# Heavy- and light-chain mutations against a glutamyl-tRNA amidotransferase

Target, glutamyl-tRNA amidotransferase from a Marinimicrobia bacterium (possibly one domain of it): MIDNIKVHLKNAMVNKDKNRITALRNIIAKLKAKEIEKKENLSDAESLKVLQSMGKQLKESISQFTKGNRKDLADKEQEELDILNEFLPTPLSEAEMSIIIDEVINSINATSMSDMGKVMGMSIAKMEGRGDGALISKIVKDKLS

Starting antibody, heavy and light variable chains, each numbered sequentially from its first residue: VH: EVQLQQSGAELVRPGALVKLSCKASGFIIDYSFIHWVKQRPEQGLELIGWIFPSDGETIYDPKFQDKASITADTSSNTAYLQLSSLTSEDTAVYYCARSYGLNFDYWGQGTTLTVSS VL: DIKMTQSPSSMSASLGESVTITCKASRDIGLFLSWYQQKPWKSPKTLIYYTSNLADGVPSRFSGSGSGQDYSLTISSLESDDTATYYCLQQDDAPGTFGSGTKLELK

This is the structural model for those sequences.
């Protein structure tokens, strides 16, 4: 995965796309840091997990800035997230997440907020990193209320 | 970067009331769960309960039902733990933690509460 | 109320060994079991959730297994940094119940 991202970085440098260069360098730095910690090359699965963790942090920052009426900062983080998403599986839509959440709710007969932790945990696992935690919790809350 | 910053150490007398805080940065608390965990000196962890800050729904362990009150202020991005009728049994470190379900992925640094006459 | 019985209460092991810590629930809790690590004077850290899912940043030498009432945390190829207390948490019955902890020391 690092080698593919380096190809994209090289192209961004040729095109003088400063924001894309910065985003791709951040991704490579995170992957390299994990390789140093492990003392081995990352598998594709391990690399994907690093990128998913970065995506989660960016989504959380976007929500923080949006709530604080800092659209300028939220847009900047969204731009980095869009670049990161080029290397991730396609995120689930809200409709796709709702289908998975309904399956989970039905499988354990969830009825109340006391079940929400279980519904969330099972749904996130079924989504295999393609879901958004805050959006999932909002959907689950609406379905259980 | 996601962080949970807890309020400073408290020294209080028996019978008093205390309100501990947990301020979030790097995310909004509205659609997460904020958990409170108690740890007495040289003892294990006890889950007090949690809040879903968007609507203020709470769940408590029965042991803490009459001891603890968990609240949140989404406008300040802060969760609170209020402890009443304090005794020496309430002397502990109190942690807050975030989850989107079963994974407590971020923890505060803890707040030490000492109840002493 | 669900009781969580954790074994052993303490143990010593050598670098490079594998160890297994167990939890037993007083009733069937399905897959709603998590594992936590706490180093002296530090906040707890999630290792495993939903019985076997590694939390972000947790090395693959940590693994979880089990079902029903019986659960295990296995730490392979022990490192000195693994000196800590380990807790299980049941999450079937909200808000959840921690086990009593297992203190692991490396020689």
């Amino acid at each position: 995965m690092i080698d593919n991202i380096k190809v994209h970085l090289k192209n961004a440098m040729v095109n003088k796309d400063k924001n894309r260069i910065t985003a791709l360098r951040n991704i490579i730095a995170k992957l390299k840091a994990k390789e140093i910690e492990k003392k081995e090359n990352l598998s594709d699965a391990e690399s994907l997990k690093v990128l998913q963790s970065m995506g989660k942090q960016l989504k959380e920052s976007i929500s923080q800035f949006t709530k604080g009426n800092r659209k300028d900062l939220a847009d900047k983080e969204q731009e980095e997230l869009d670049i990161l998403n080029e290397f991730l599986p396609t995120p689930l839509s809200e409709a796709e997440m709702s289908i998975i959440i309904d399956e989970v709710i039905n499988s354990i007969n969830a009825t109340s907020m006391s079940d929400m932790g279980k519904v969330m945990g099972m749904s996130i696992a079924k989504m295999e990193g393609r879901g958004d935690g805050a959006l999932i919790s909002k959907i689950v809350k609406d379905k259980l209320s | 970067e996601v962080q949970l910053q807890q309020s400073g150490a408290e020294l209080v007398r028996p019978g008093a009331l205390v309100k501990l805080s947990c301020k979030a940065s790097g995310f909004i608390i509205d659609y997460s769960f904020i958990h409170w965990v108690k740890q007495r000196p040289e003892q294990g962890l006890e889950l007090i309960g949690w809040i879903f800050p968007s609507d203020g729904e709470t769940i408590y362990d029965p042991k803490f039902q009459d001891k603890a009150s968990i609240t949140a202020d989404t406008s300040s991005n802060t969760a609170y733990l209020q402890l009443s009728s304090l005794t020496s049994e309430d002397t502990a470190v109190y942690y807050c933690a975030r989850s989107y379900g079963l994974n407590f992925d971020y923890w505060g640094q803890g707040t030490t509460l000492t109840v002493s006459s | 109320d669900i009781k969580m019985t954790q074994s052993p209460s303490s143990m010593s092991a050598s670098l490079g060994e594998s160890v297994t810590i167990t939890c037993k629930a007083s009733r069937d809790i399905g897959l709603f079991l998590s594992w936590y690590q706490q180093k002296p004077w530090k906040s707890p850290k999630t290792l495993i959730y939903y019985t076997s899912n590694l939390a972000d940043g947790v090395p693959s030498r940590f693994s979880g297994s089990g079902s029903g009432q019986d659960y295990s945390l296995t730490i392979s190829s022990l490192e000195s940094d693994d000196t800590a207390t380990y807790y299980c948490l049941q999450q079937d019955d909200a808000p959840g119940t921690f086990g009593s902890g297992t203190k692991l020391e490396l020689k």

All structures and binding changes reported here were computed from modelled interfaces; none was measured.

## Step 1: heavy F27->T/heavy F33->P/heavy Y100->F

Heavy F27->T/F33->P/Y100->F on the binder was predicted to raise binding over the parent. In the first heavy loop, F27 had packed on target E60; T27 kept that contact and added a hydrogen bond. P33 lost the packing of F33 on target M116. In the third heavy loop, Y100 had packed on target G133 and A134, whereas F100 reached K56, M120, I124 and G133. Heavy E57 also gained a salt bridge with target K141. A small polar residue probably suits the acidic E60 better than a phenylalanine, though the three mutations were not separated. This design became the parent.

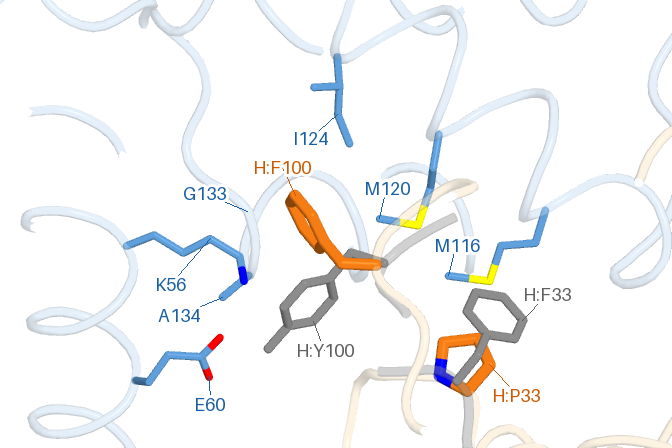
Close-up of heavy Y100->F and F33->P, old side chains gray, new ones orange and target residues blue, including M116, M120, I124 and G133. Each close-up shows one of several predicted models, with close polar atoms joined by dashes; the discussion ignores those that don't recur across predictions.

## Step 2: heavy T27->F/heavy F100->Y/light P95->V

What heavy T27->F/F100->Y with light P95->V was predicted to do to binding, relative to the parent, was reduce it. F27 made no steady contact, so both the hydrogen bond and the packing on target E60 were gone. Y100 still packed on target M120, I124 and G133 but no longer on K56. Light residue 95 touched nothing steadily before or after. Phenylalanine cannot replace threonine's side-chain hydrogen bond, which may explain part of the loss. The parent was kept.

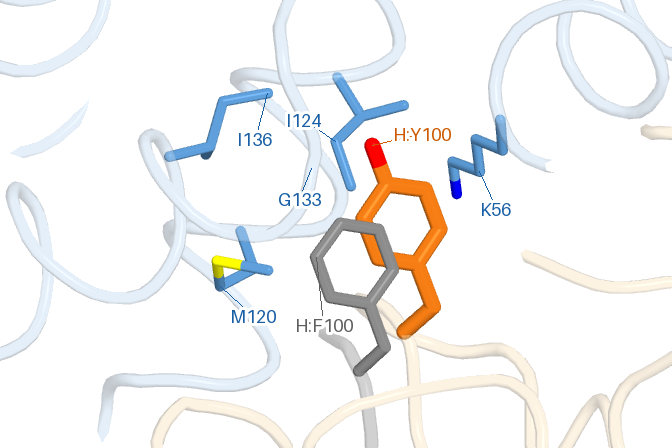
Close-up of heavy F100->Y with target residues K56, M120, I124, G133 and I136.

## Step 3: heavy P33->L/heavy E57->D/heavy F100->M

The predicted call for heavy P33->L/E57->D/F100->M was enhanced binding over the parent. L33 packed on target M116, where P33 had made no steady contact. D57, in the second heavy loop, kept the salt bridge with target K141 and the packing on M113, and also packed on K141. M100 held target M120 and G133 but gave up K56 and I124. Leucine offers a greasy side chain to a methionine, a plausible contribution to the gain. The combination was carried forward as the new parent.

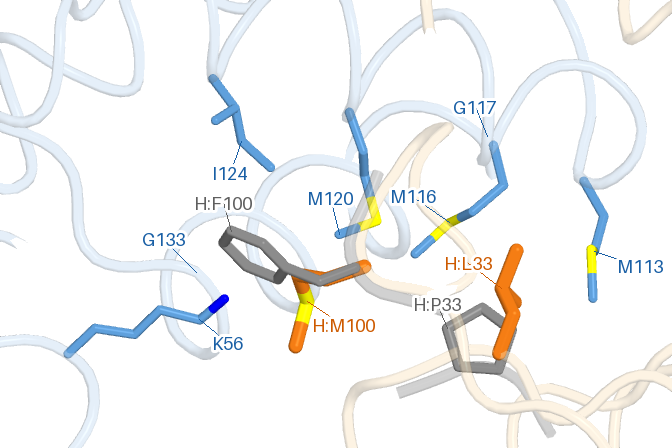
Close-up of heavy F100->M and P33->L with target residues including M113, M116, M120 and G133.

## Step 4: heavy I28->T/heavy D57->W/heavy G101->I

With heavy I28->T/D57->W/G101->I included, the binder was predicted to fall far below the parent. I28 had packed on target S63, Q64 and K67; T28 held none of them steadily. W57 still packed on target M113 but lost the salt bridge with K141. I101 gained packing on target G121 and I124, where G101 had made only faint contacts. Tryptophan carries no charge to pair with a lysine, one likely cost among three changes. The parent stayed in place.

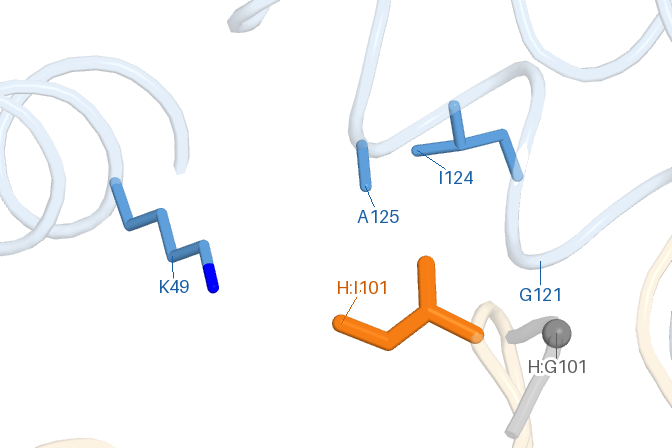
Close-up of heavy G101->I, with the old binder laid onto the new pose and target residues K49, G121, I124 and A125.

## Step 5: heavy T27->N/heavy I28->D/heavy D57->Y

Relative to the parent, heavy T27->N/I28->D/D57->Y was predicted to bind worse. N27 lost the hydrogen bond to target E60, and D28 lost the packing on S63, Q64 and K67. Y57 packed on target M113 and S114 but had no salt bridge with K141, and heavy D55 lost its own salt bridge with that lysine. The aspartate at 28 gave up isoleucine's greasy surface without forming a steady contact with K67, which probably hurt. The parent was unchanged.

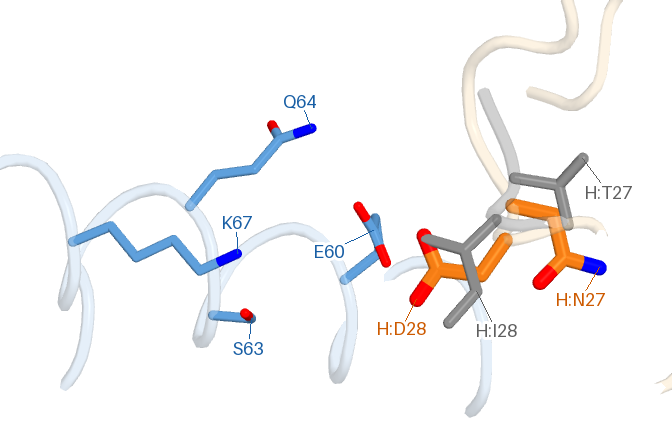
Close-up of heavy I28->D and T27->N with target residues E60, S63, Q64 and K67.

## Step 6: heavy G26->A/heavy I59->F/light Y50->L

Heavy G26->A/I59->F with light Y50->L on the binder was predicted to lower binding against the parent. A26 lost the slight contacts of G26 with target E60 and Q64. F59 kept target S114 but not M113, and light L50 kept M122 but not A125. Nearby, heavy D30 lost its salt bridge with target K67, and heavy I28 lost its packing on S63 and K67. Leucine has less surface than tyrosine, which may account for the reduced light-chain contact. The parent was retained.

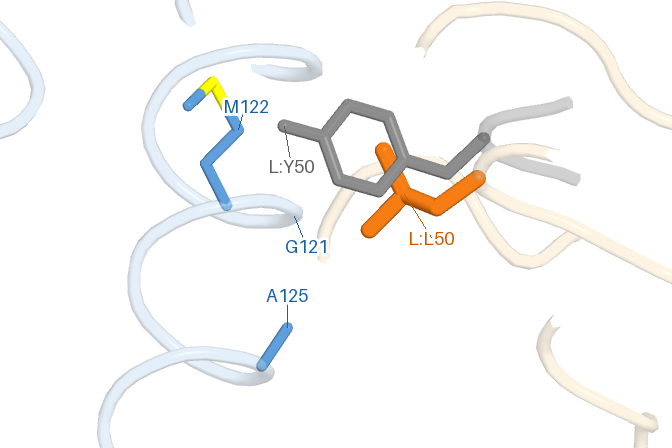
Close-up of light Y50->L with target residues G121, M122 and A125.

## Step 7: heavy G26->S/heavy I59->W/heavy G101->Y

What heavy G26->S/I59->W/G101->Y was predicted to do to binding, relative to the parent, was reduce it by a large margin. In the parent, I59 packed on target M113 and S114, while G26 and G101 made only light contacts. The model could not place this variant reliably, so its new contacts cannot be read. Tyrosine adds considerable bulk where glycine had no side chain, a possible source of the trouble. The parent remained the reference.

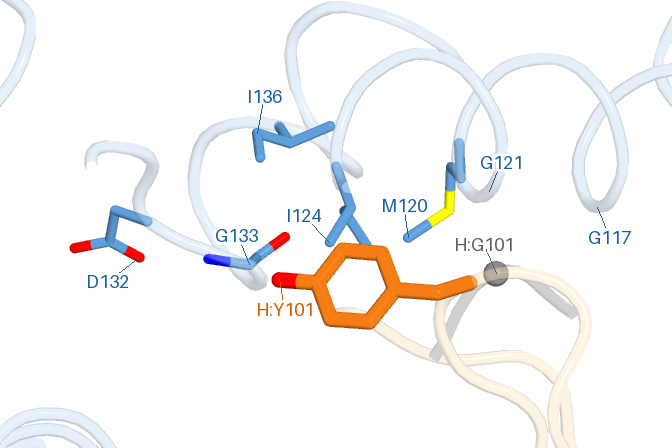
Close-up of heavy G101->Y, with the variant laid onto the earlier design's pose and target residues including G117, M120, G121 and I124.

## Step 8: heavy Y31->R/heavy R98->W/light F32->M

The predicted call for heavy Y31->R/R98->W with light F32->M was strongly reduced binding. Y31 had packed on target A134 and K138, with a backbone hydrogen bond to S137; R31 instead formed a salt bridge with E77 as the binder shifted on the target. W98 lost the salt bridge with target E60, and light M32 lost the packing on K118 and M122. Tryptophan cannot supply the positive charge that paired with E60, one probable cost. The parent was not replaced.

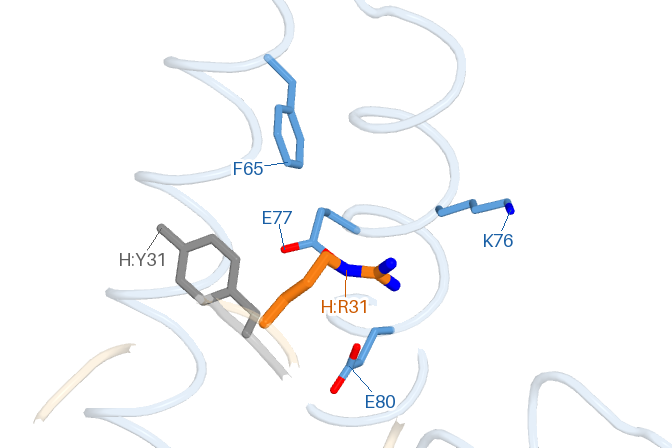
Close-up of heavy Y31->R, with the old binder laid onto the new pose and target residues F65, K76, E77 and E80.

## Step 9: heavy F52->Y/heavy D55->P/light Q91->E

With heavy F52->Y/D55->P and light Q91->E included, the binder was predicted to track the parent closely. Y52 kept the packing of F52 on target M116 and K141, added M113, and hydrogen-bonded to both the side chain and the backbone of S137. P55 packed on target K141 but lost the salt bridge of D55. Light residue 91 grazed K118 either way. The polar gain at 52 may have been offset by the lost charge pair at 55. The parent was kept.

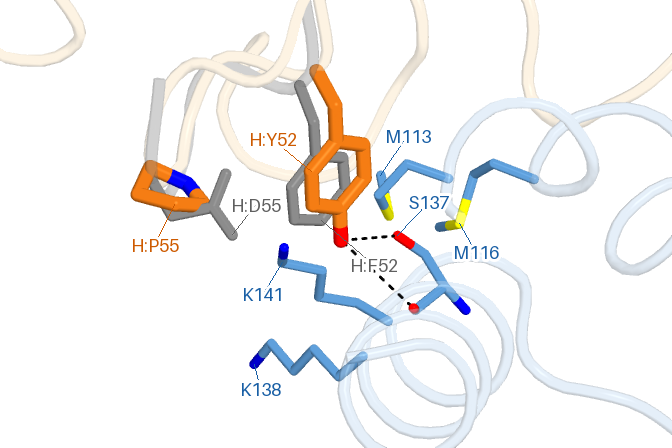
Close-up of heavy F52->Y and D55->P with target residues M113, M116, S137, K138 and K141.

## Step 10: heavy L33->T/heavy G101->S/light F32->W

Relative to the parent, heavy L33->T/G101->S with light F32->W was predicted to bind far worse. In the parent, L33 packed on target M116, light F32 packed on K118 and M122, and G101 lay lightly against G117, M120 and G121. No reliable placement emerged for the variant, so the fate of these contacts is unknown. Threonine is smaller and more polar than leucine, a poorer expected match for a methionine. The parent stood.

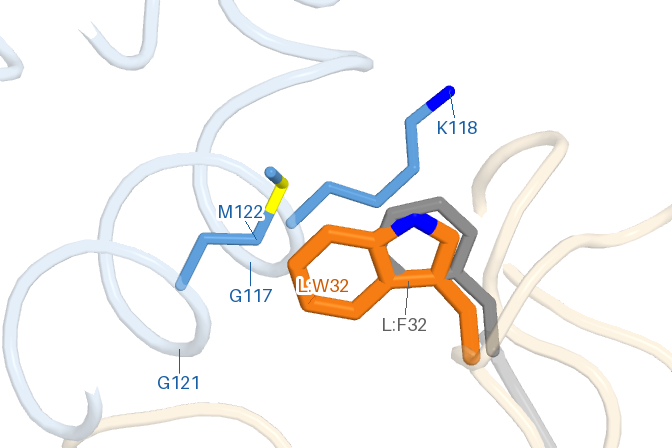
Close-up of light F32->W, with the variant laid onto the earlier design's pose and target residues G117, K118, G121 and M122.

## Step 11: heavy I59->V/heavy G101->Q/light A94->T

Heavy I59->V/G101->Q with light A94->T on the binder was predicted to drop binding far below the parent. None of the three new residues held a steady target contact: V59 lost M113 and S114, Q101 lost the faint touches of G101, and light T94 lost S114. Heavy L102 also released target G121, and light Y50 released A125. The long glutamine may have disturbed the close fit around G101, although the mutations were tested together. The parent was unchanged.

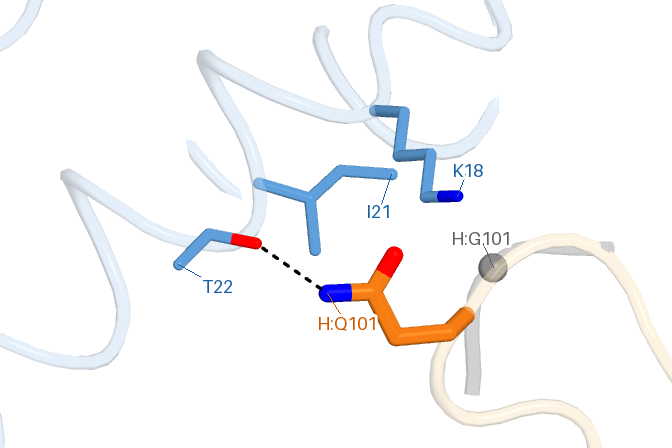
Close-up of heavy G101->Q, with the old binder laid onto the new pose and target residues K18, I21 and T22.

## Step 12: heavy R98->I/heavy G101->R/heavy L102->I

What heavy R98->I/G101->R/L102->I was predicted to do to binding, relative to the parent, was reduce it severely. The parent's R98 formed a salt bridge with target E60, and L102 packed on G117 and G121. The variant had no dependable modelled position, so replacement contacts cannot be described. Isoleucine has no charge to pair with E60, a likely but unisolated penalty. The parent was retained.

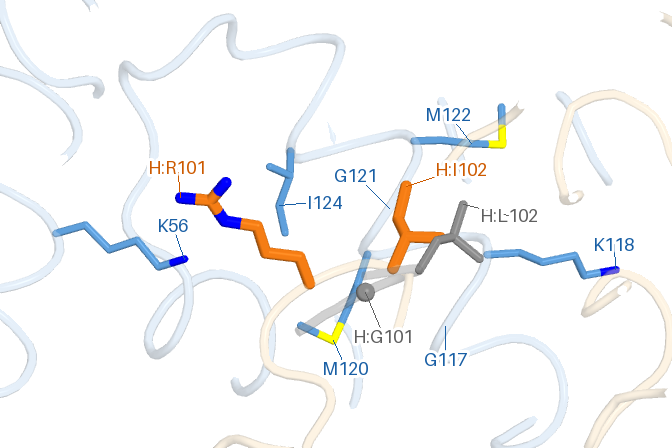
Close-up of heavy L102->I and G101->R, with the variant laid onto the earlier design's pose and target residues including K56, G117, G121 and M122.

## Step 13: heavy T58->I/heavy M100->Y/light A94->E

The predicted call for heavy T58->I/M100->Y with light A94->E was essentially no change in binding. Y100 kept the packing of M100 on target M120 and G133 and added A134. Light E94 exchanged packing on target S114 for a side-chain hydrogen bond to the backbone of G117. Residue 58 brushed M113 before and after. Methionine and tyrosine both offer sizeable nonpolar surface, which may be why position 100 accepted the swap. The parent was kept.

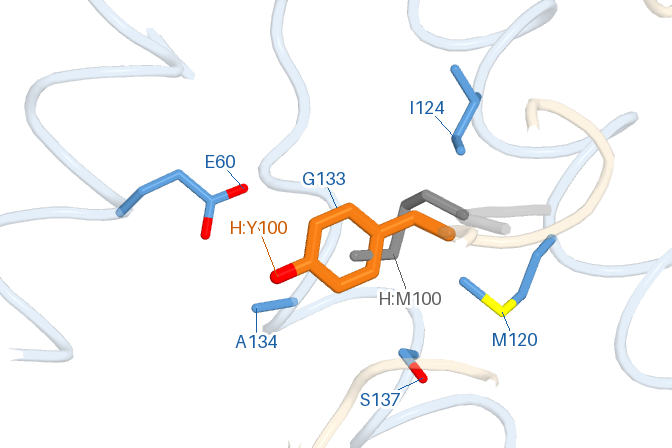
Close-up of heavy M100->Y with target residues including M120, G133, A134 and S137.

## Step 14: heavy F52->Y/heavy D55->G/light D92->N

With heavy F52->Y/D55->G and light D92->N included, the binder was predicted to outbind the parent. Y52 packed on target M113, M116 and K141 and hydrogen-bonded to S137. G55 gave up the salt bridge with K141. Light N92 lost the salt bridge with target K118 but kept its backbone hydrogen bond there. Tyrosine's added polar group probably helped at S137, but the contacts do not explain why this set gained when Step 9, with the same Y52, did not. This design replaced the parent.

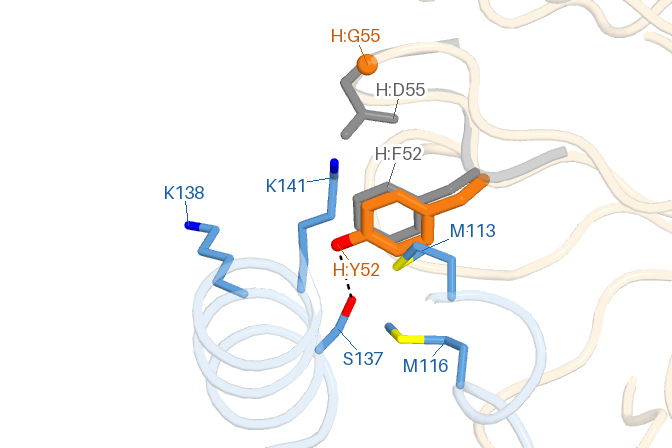
Close-up of heavy F52->Y and D55->G with target residues M113, M116, S137, K138 and K141.

## Final design

The Step 14 design was the overall best, predicted to bind far better than the starting antibody: VH: EVQLQQSGAELVRPGALVKLSCKASGTIIDYSLIHWVKQRPEQGLELIGWIYPSGGDTIYDPKFQDKASITADTSSNTAYLQLSSLTSEDTAVYYCARSMGLNFDYWGQGTTLTVSS VL: DIKMTQSPSSMSASLGESVTITCKASRDIGLFLSWYQQKPWKSPKTLIYYTSNLADGVPSRFSGSGSGQDYSLTISSLESDDTATYYCLQQNDAPGTFGSGTKLELK

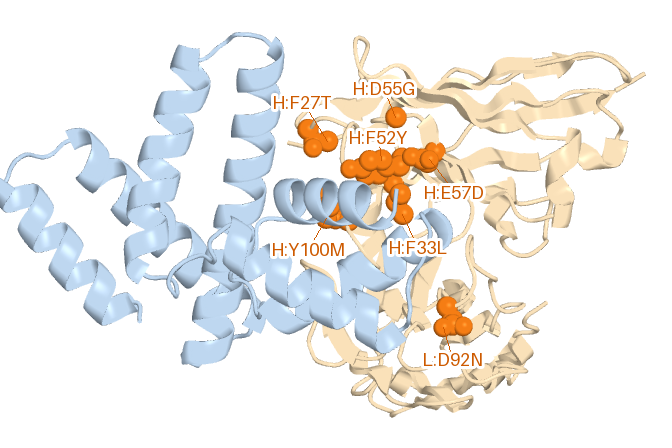
The whole final complex, target pale blue and binder pale orange, with side chains that differ from the start shown as orange spheres.

## What this target wants from a binder

The predictions favor a heavy chain that pairs charges at the edges of the site and packs nonpolar side chains between them. At heavy 98, arginine facing target E60 is favored; tryptophan and isoleucine both appeared in far weaker sets. At heavy 57, a short acid facing K141 is favored over tryptophan or tyrosine. Threonine at heavy 27 suits E60 better than phenylalanine or asparagine, as far as grouped mutations can show.

Heavy 28 favors isoleucine against S63, Q64 and K67, and heavy 59 favors isoleucine near S114. Heavy 100 accepts methionine or tyrosine against M120 and G133. Tyrosine at heavy 52 is promising for M113, M116, K141 and S137, but its benefit depended on its companions. Leucine at heavy 33 accompanied a gain, yet its contact with M116 was absent from the final model, so its role is uncertain.

Heavy 101 is best left as glycine: isoleucine, tyrosine, serine, glutamine and arginine all came in sets predicted to be far worse, though never alone. On the light chain, phenylalanine at 32 and tyrosine at 50 are the safer choices around M122. Light 92 can apparently lose its charge while its backbone still holds K118, and light 94 tolerated glutamate in one set.